# Nanobody design review: a bacterial Trm112 family protein

A loop arginine, held between an aspartate and a phenylalanine of the starting nanobody, is the landmark of this site on a bacterial Trm112 family protein. Much of the remaining site consists of leucine, isoleucine and valine. All structures and binding effects described here are model predictions rather than experimental findings.

Target sequence: MERVDPELVEILVCPKTRENVELASVEIVEKINQAISAKRIRNVDDQPVTEALQDGLIRDDGKIIYPIRDCIPVMLIGEGIPMDQLD

Starting nanobody (VHH): EVQLQASGGGFVQPGGSLRLSCAASGSTDSVIPVGWFRQAPGKEREFVSAINIFGSSSSYYADSVKGRFTISRDNSKNTVYLQMNSLRAEDTATYYCAPNLAFRYYDDEDYWGQGTQVTVSS

Predicted starting complex, target first:
């Protein structure tokens, strides 16, 4: 599977708040990946995020993104990436 | 944390039906979605179906099982079901349920457990 199936994305919600998520834009993913490359990103578990995201699932309020790696949505609370680190 | 237990497997003739159950115990706050996976001997574990257990009942199926399998949930019992109809020999496998879709991060037998065996044979 080269890309995540949009039908799968439709059944996913934030594992913490149960708010809807959607596939992040290319611009958002590129911005996060630049910050990851600069070693400026930590996840909710306070672990460094060192691997670039293939894609991301951003919550409707824009505050958290969950990585998609190897076409697998990583819908684990601790793997969420707070978006306020990009400010 | 959460423990999921798959059950309901058995022996069935081609064209037959079985219903699998995935019962959750412990905290279900991080179970999103519940997924069914299967593994035949000598093959890689593959995705079968998933269901969102919060909000509206949204479900997703692998192409190989669409139209034959139906995933459902009973929130009052914290249980997810997989109704398997029109079973074929190629559906023979050990079936596992999991609390999320991050299956490639968990290849440990302790994570997957023993599963439930489905054997489709004449």
């Amino acid at each position: 599977m080269e890309r995540v199936d949009p039908e799968l994305v439709e059944i996913l919600v934030c594992p913490k708040t149960r708010e809807n998520v959607e596939l992040a834009s290319v611009e958002i993913v590129e911005k996060i990946n630049q910050a990851i490359s600069a070693k400026r990103i930590r996840n909710v578990d306070d672990q460094p995020v060192t691997e670039a995201l293939q894609d991301g699932l951003i919550r409707d309020d824009g505050k958290i993104i969950y990585p998609i790696r190897d076409c697998i949505p990583v819908m684990l609370i601790g793997e969420g990436i707070p978006m306020d680190q990009l400010d | 944390e959460v423990q999921l237990q798959a059950s309901g497997g058995g022996f069935v003739q081609p064209g037959g039906s079985l219903r699998l159950s995935c019962a959750a115990s412990g905290s279900t706050d991080s179970v999103i979605p519940v997924g069914w996976f299967r593994q035949a001997p000598g093959k890689e574990r593959e995705f079968v179906s998933a269901i969102n257990i919060f909000g509206s009942s949204s479900s997703y199926y692998a192409d190989s099982v669409k139209g034959r399998f139906t995933i459902s949930r009973d929130n009052s019992k914290n249980t997810v079901y997989l109704q398997m109809n029109s079973l074929r020999a190629e559906d023979t496998a050990t079936y596992y349920c999991a609390p999320n879709l991050a299956f490639r991060y968990y290849d440990d037998e302790d994570y997957w457990g023993q599963g439930t065996q489905v054997t489709v044979s004449s």

Numbering is sequential along each chain and follows no antibody scheme. That arginine is the target's Arg18. Each mutant is made from, and compared with, the best design so far.

## 1. Asn52Met

Asn52Met, in the binder's CDR2, scores below the starting design. Asparagine rests against target Ile11 and hydrogen-bonds to its backbone, whereas the mutant cannot be placed reliably. Methionine's side chain cannot donate that bond, a likely reason for the loss.

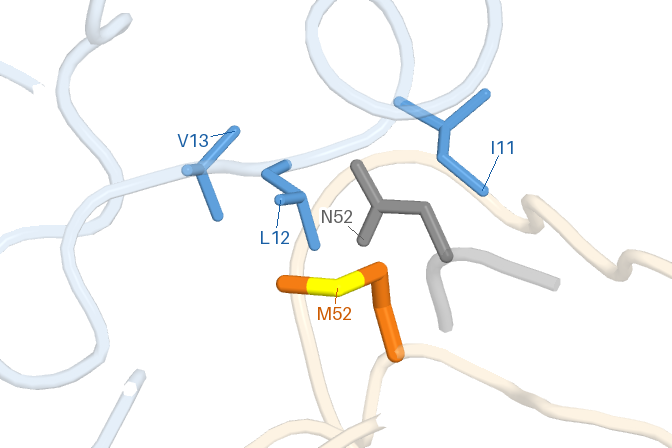
Binder Asn52Met, with the old side chain in gray, the new one in orange, and target Ile11, Leu12 and Val13 in blue. Only one of the repeated predictions is pictured each time, with dashes for its possible hydrogen bonds; some don't hold up in repeat predictions, and the text doesn't count them.

## 2. Ser30Asp

The CDR1 substitution Ser30Asp ranks about level with the starting design and is not kept. Both side chains only graze target Ile77, and the added charge finds no evident partner.

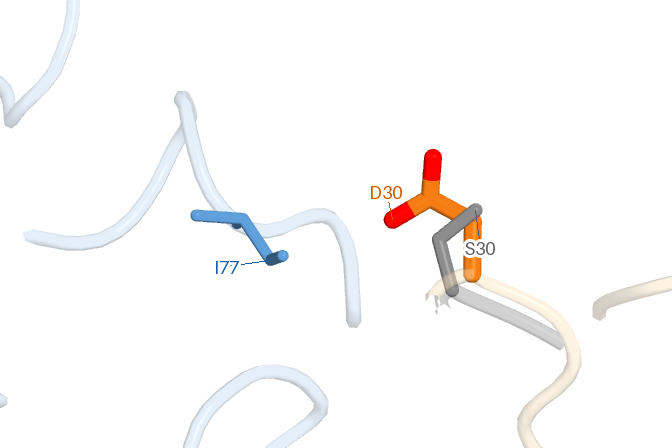
Binder Ser30Asp beside target Ile77.

## 3. Phe54Ala

Phe54Ala in CDR2 is a predicted loss. The phenyl ring lies against target Arg18, and without it no dependable pose emerges. A methyl group probably cannot replace the broad face that a ring offers arginine.

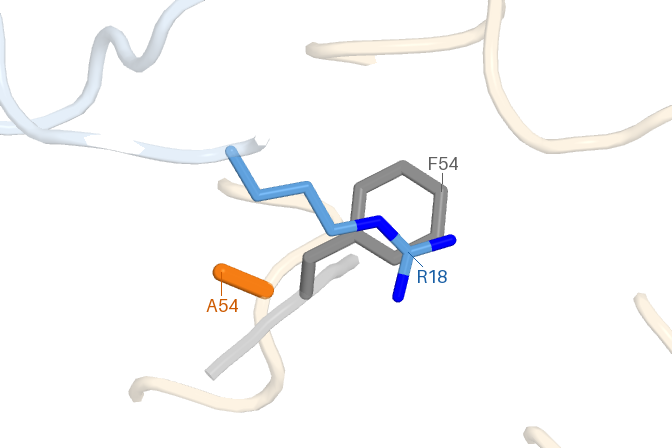
Binder Phe54Ala with target Arg18.

## 4. Tyr106Ile

With Tyr106Ile in CDR3, the nanobody comes out behind in the prediction. Tyrosine only brushes target Leu76, yet the mutant's placement is uncertain. So slight a contact does not explain the result.

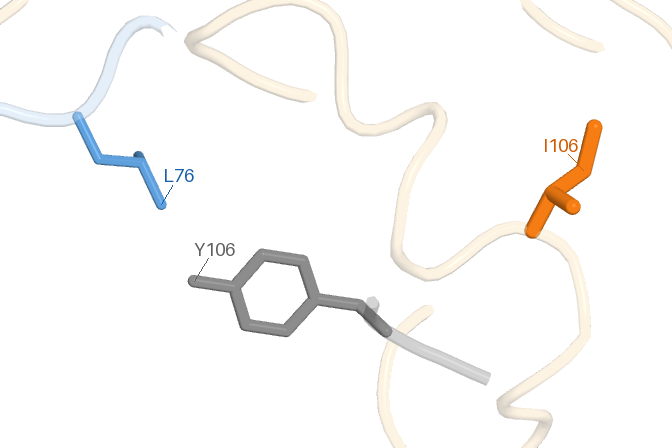
Binder Tyr106Ile, laid onto the earlier design's pose, with target Leu76.

## 5. Tyr105Leu

Tyr105Leu, also in CDR3, ranks higher than the starting design. Tyrosine contacts target Arg69 and Val74, while leucine settles against Ile72. Elsewhere, binder Phe103 loses its packing with target Ile72, as does binder Asn52 with target Ile11. An aliphatic partner may suit Ile72 well enough to outweigh those losses. This mutant becomes the best design so far.

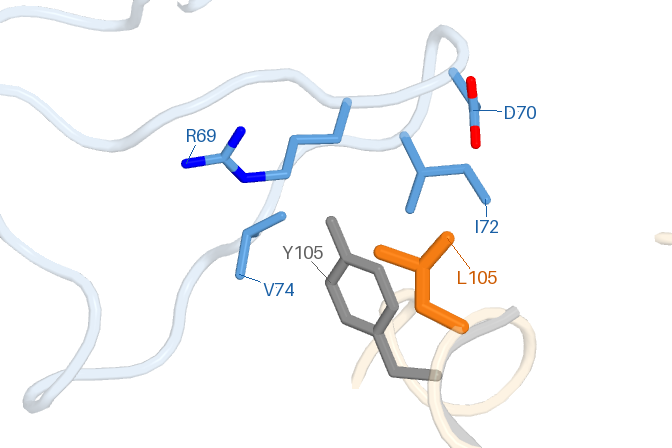
Binder Tyr105Leu among target Arg69, Asp70, Ile72 and Val74.

## 6. Ile32Val

Adding Ile32Val in CDR1 brings a large predicted gain. Isoleucine meets target Val13 and Pro15; valine keeps both and also reaches Leu12 and Met75. Binder Asn52 regains its packing against target Ile11, while binder Pro33 loses its own.

Valine is one carbon smaller yet touches more of the target, which suggests that it lets the loop seat more closely on this nonpolar patch. The best design so far now carries Ile32Val and Tyr105Leu.

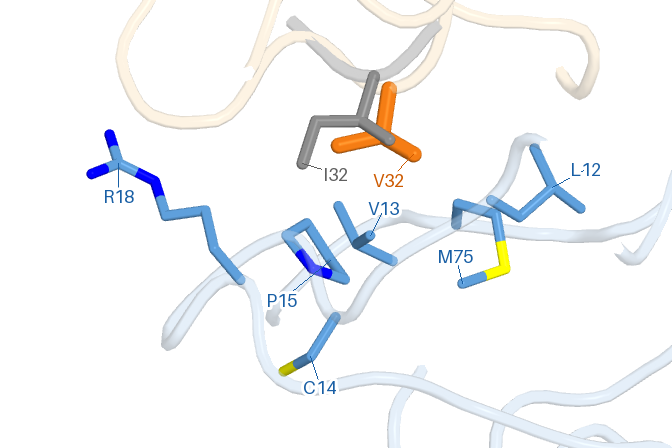
Binder Ile32Val with target Leu12, Val13, Cys14, Pro15, Arg18 and Met75.

## 7. Arg104Ala

The CDR3 mutant Arg104Ala is a poorer predicted binder than the best design so far. Arg104 forms a salt bridge with target Asp70 in the starting design, but by this stage it only leans on Ile72, as alanine also does. Binder Pro33 recovers contact with target Ile11, while binder Val32 loses target Leu12. Removing bulk here may shift how the whole nanobody sits.

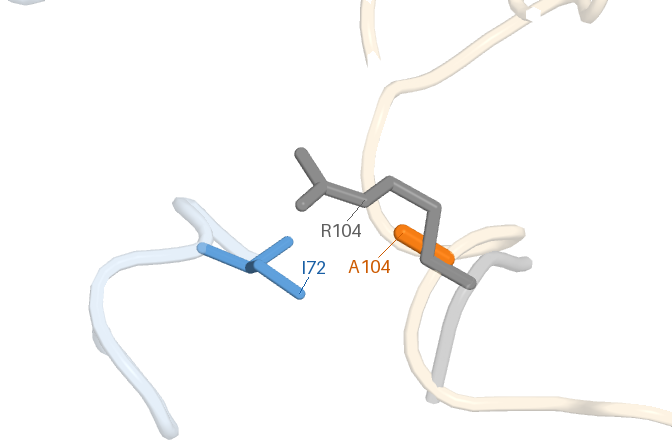
Binder Arg104Ala beside target Ile72.

## 8. Ala50Thr

Ala50Thr in CDR2 ranks far lower. Alanine makes only marginal contact with target Ile11, and the mutant has no trustworthy bound pose. There may be too little room for a branched, polar side chain.

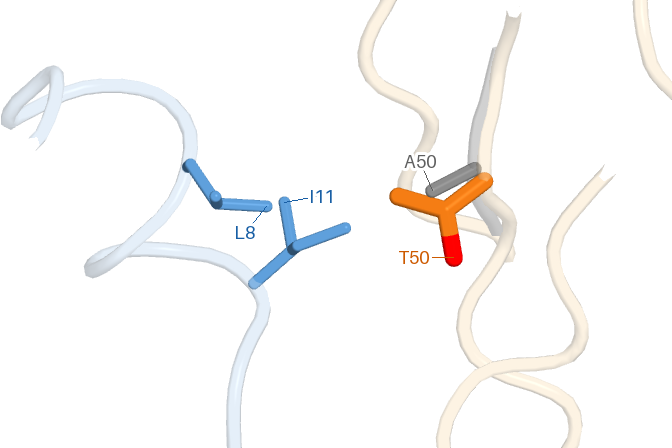
Binder Ala50Thr with target Leu8 and Ile11.

## 9. Ser59Phe

Another CDR2 substitution, Ser59Phe, scores far below the best design so far. Like serine, the ring merely skims target Ile11. Meanwhile, packing disappears between binder Val32 and target Leu12, and between binder Asn52 and target Ile11. The added bulk seems to disturb the fit without offering anything in return.

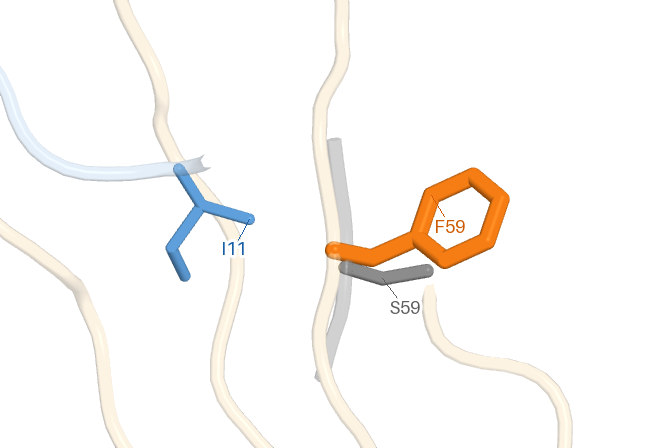
Binder Ser59Phe near target Ile11.

## 10. Ser30Asp

On the design carrying Val32 and Leu105, Ser30Asp in CDR1 is a predicted loss. Either residue only brushes target Pro15 and Ile77, but with aspartate, binder Val32 loses target Leu12 while binder Pro33 picks up target Ile11. A substitution that is neutral in the starting design may matter here because it unsettles the valine's fit.

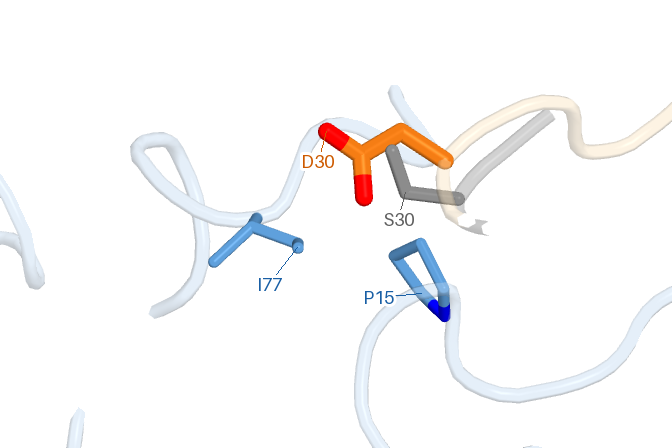
Binder Ser30Asp with target Pro15 and Ile77.

## 11. Arg104Ile

Arg104Ile in CDR3 roughly ties with the best design so far and is not carried forward. Isoleucine preserves the contact with target Ile72. Taken with the alanine mutant, this suggests that side-chain bulk matters more here than positive charge.

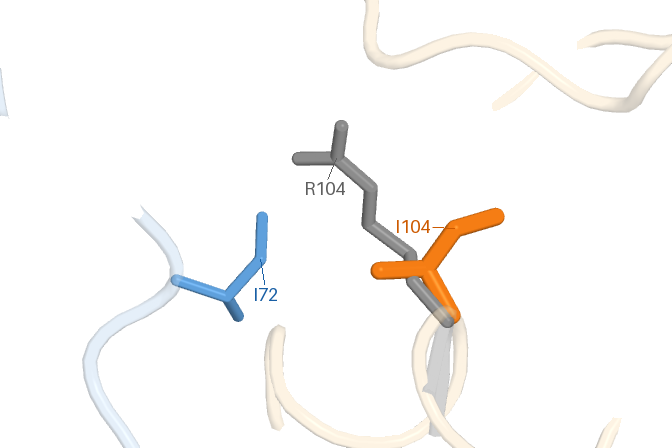
Binder Arg104Ile beside target Ile72.

## 12. Phe54Val

Phe54Val in CDR2 comes out far behind in the prediction. The ring that covers target Arg18 is gone and, as with alanine, the pose is unreliable. Hydrophobicity alone appears insufficient, since valine lacks the ring's reach and flat face.

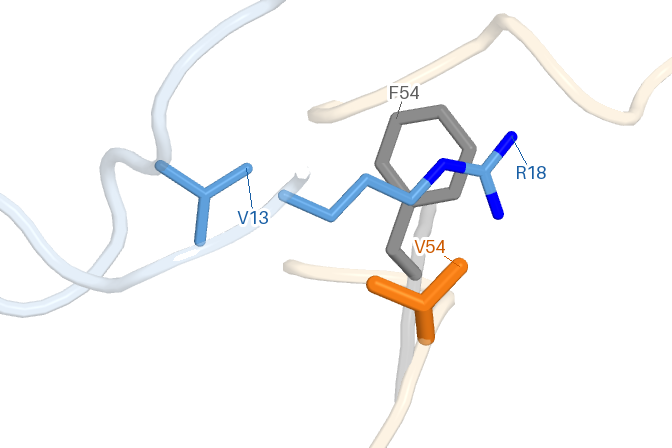
Binder Phe54Val with target Val13 and Arg18.

## 13. Asn52Leu

Asn52Leu in CDR2 makes a far poorer predicted binder, with no clear placement on the target. Leucine resembles asparagine in shape, but its side chain cannot hydrogen-bond to the backbone of target Ile11. Methionine shares that limitation, so both results point to the amide.

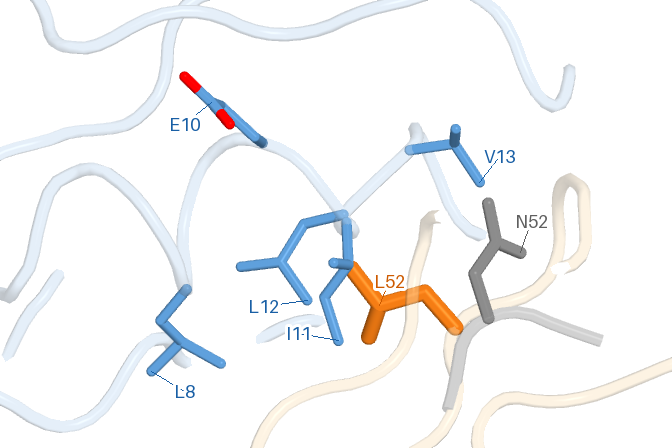
Binder Asn52Leu, laid onto the earlier design's pose, with target Leu8, Glu10, Ile11, Leu12 and Val13.

## 14. Phe54Gln

The CDR2 mutant Phe54Gln ranks lower than the best design so far. Glutamine stays against target Arg18 and adds a hydrogen bond to it, and binder Arg104 regains its salt bridge with target Asp70. However, binder Ala102 loses target Val74, and binder Leu105 loses target Ile72. The new polar contacts, which must compete with water, apparently do not repay the lost ring and nonpolar packing.

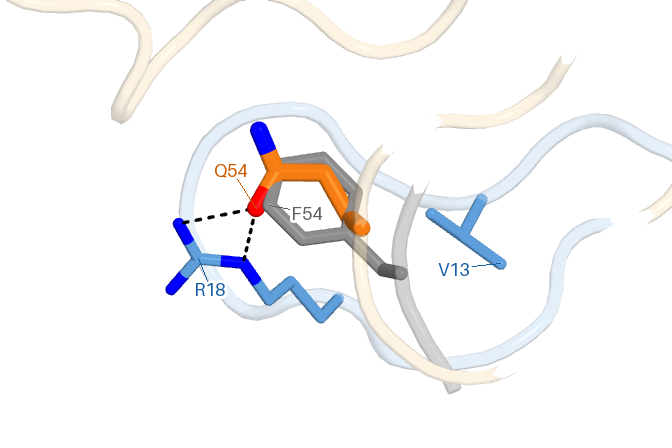
Binder Phe54Gln with target Val13 and Arg18.

## 15. Leu101Ile

Leu101Ile in CDR3 produces a large predicted loss. Leucine nestles against target Leu8, whereas the mutant cannot be positioned with confidence. The side chains are isomers, so shape is the likely cause: branching next to the backbone may spoil the fit or alter the loop.

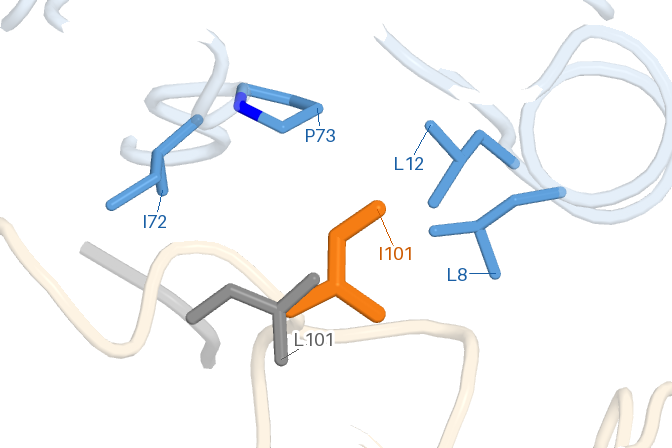
Binder Leu101Ile among target Leu8, Leu12, Ile72 and Pro73.

## 16. Leu105Asn

Leu105Asn in CDR3 scores far below the best design so far. Leucine's packing against target Ile72 dwindles to a glancing touch. A polar amide is probably a poor partner for that hydrocarbon surface.

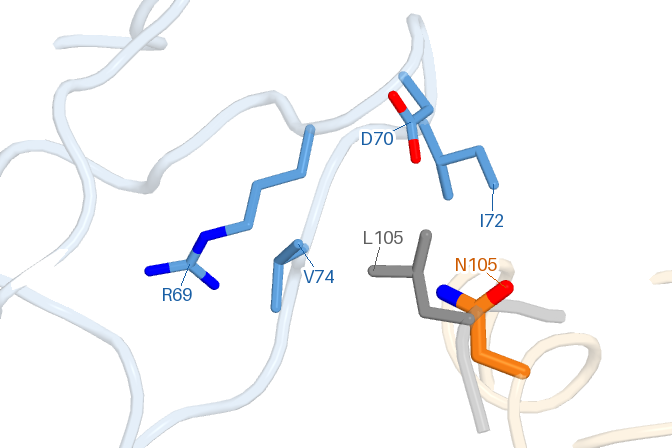
Binder Leu105Asn with target Arg69, Asp70, Ile72 and Val74.

## What this target wants from a binder

The best design overall carries Ile32Val and Tyr105Leu. It ranks far higher than the starting nanobody, although confidence in its predicted interface is only moderate.

Final nanobody: EVQLQASGGGFVQPGGSLRLSCAASGSTDSVVPVGWFRQAPGKEREFVSAINIFGSSSSYYADSVKGRFTISRDNSKNTVYLQMNSLRAEDTATYYCAPNLAFRLYDDEDYWGQGTQVTVSS

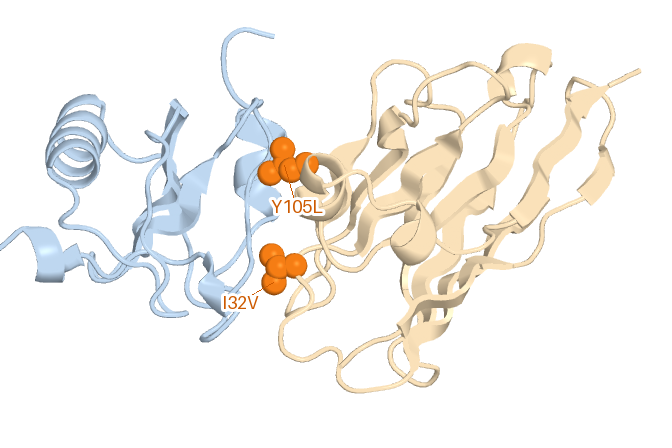
The whole final complex, with the target in pale blue, the binder in pale orange, and the Ile32Val and Tyr105Leu side chains as orange spheres.

The predictions favor closely fitted aliphatic side chains on the target's nonpolar surface: binder Val32 against Leu12, Val13, Pro15 and Met75, binder Leu101 against Leu8, and binder Leu105 against Ile72. They also favor asparagine at binder position 52, bonded to the backbone of target Ile11, and phenylalanine at position 54, over target Arg18. Binder position 104 accepts arginine or isoleucine more readily than alanine.

Other modelled contacts are untested by substitution. These include salt bridges from binder Asp29 to target Arg18 and from binder Lys66 to target Glu7. The binder's framework Tyr60 also hydrogen-bonds to target Asp5 and lies along Glu7, Leu8 and Ile11.

In the binder, the predictions argue against nonpolar replacements for Asn52, losing the ring at 54, isoleucine at 101 and a polar amide at 105. Positions with little target contact also call for care, since threonine at 50, phenylalanine at 59, isoleucine at 106 and, in the improved design, aspartate at 30 all bring predicted losses.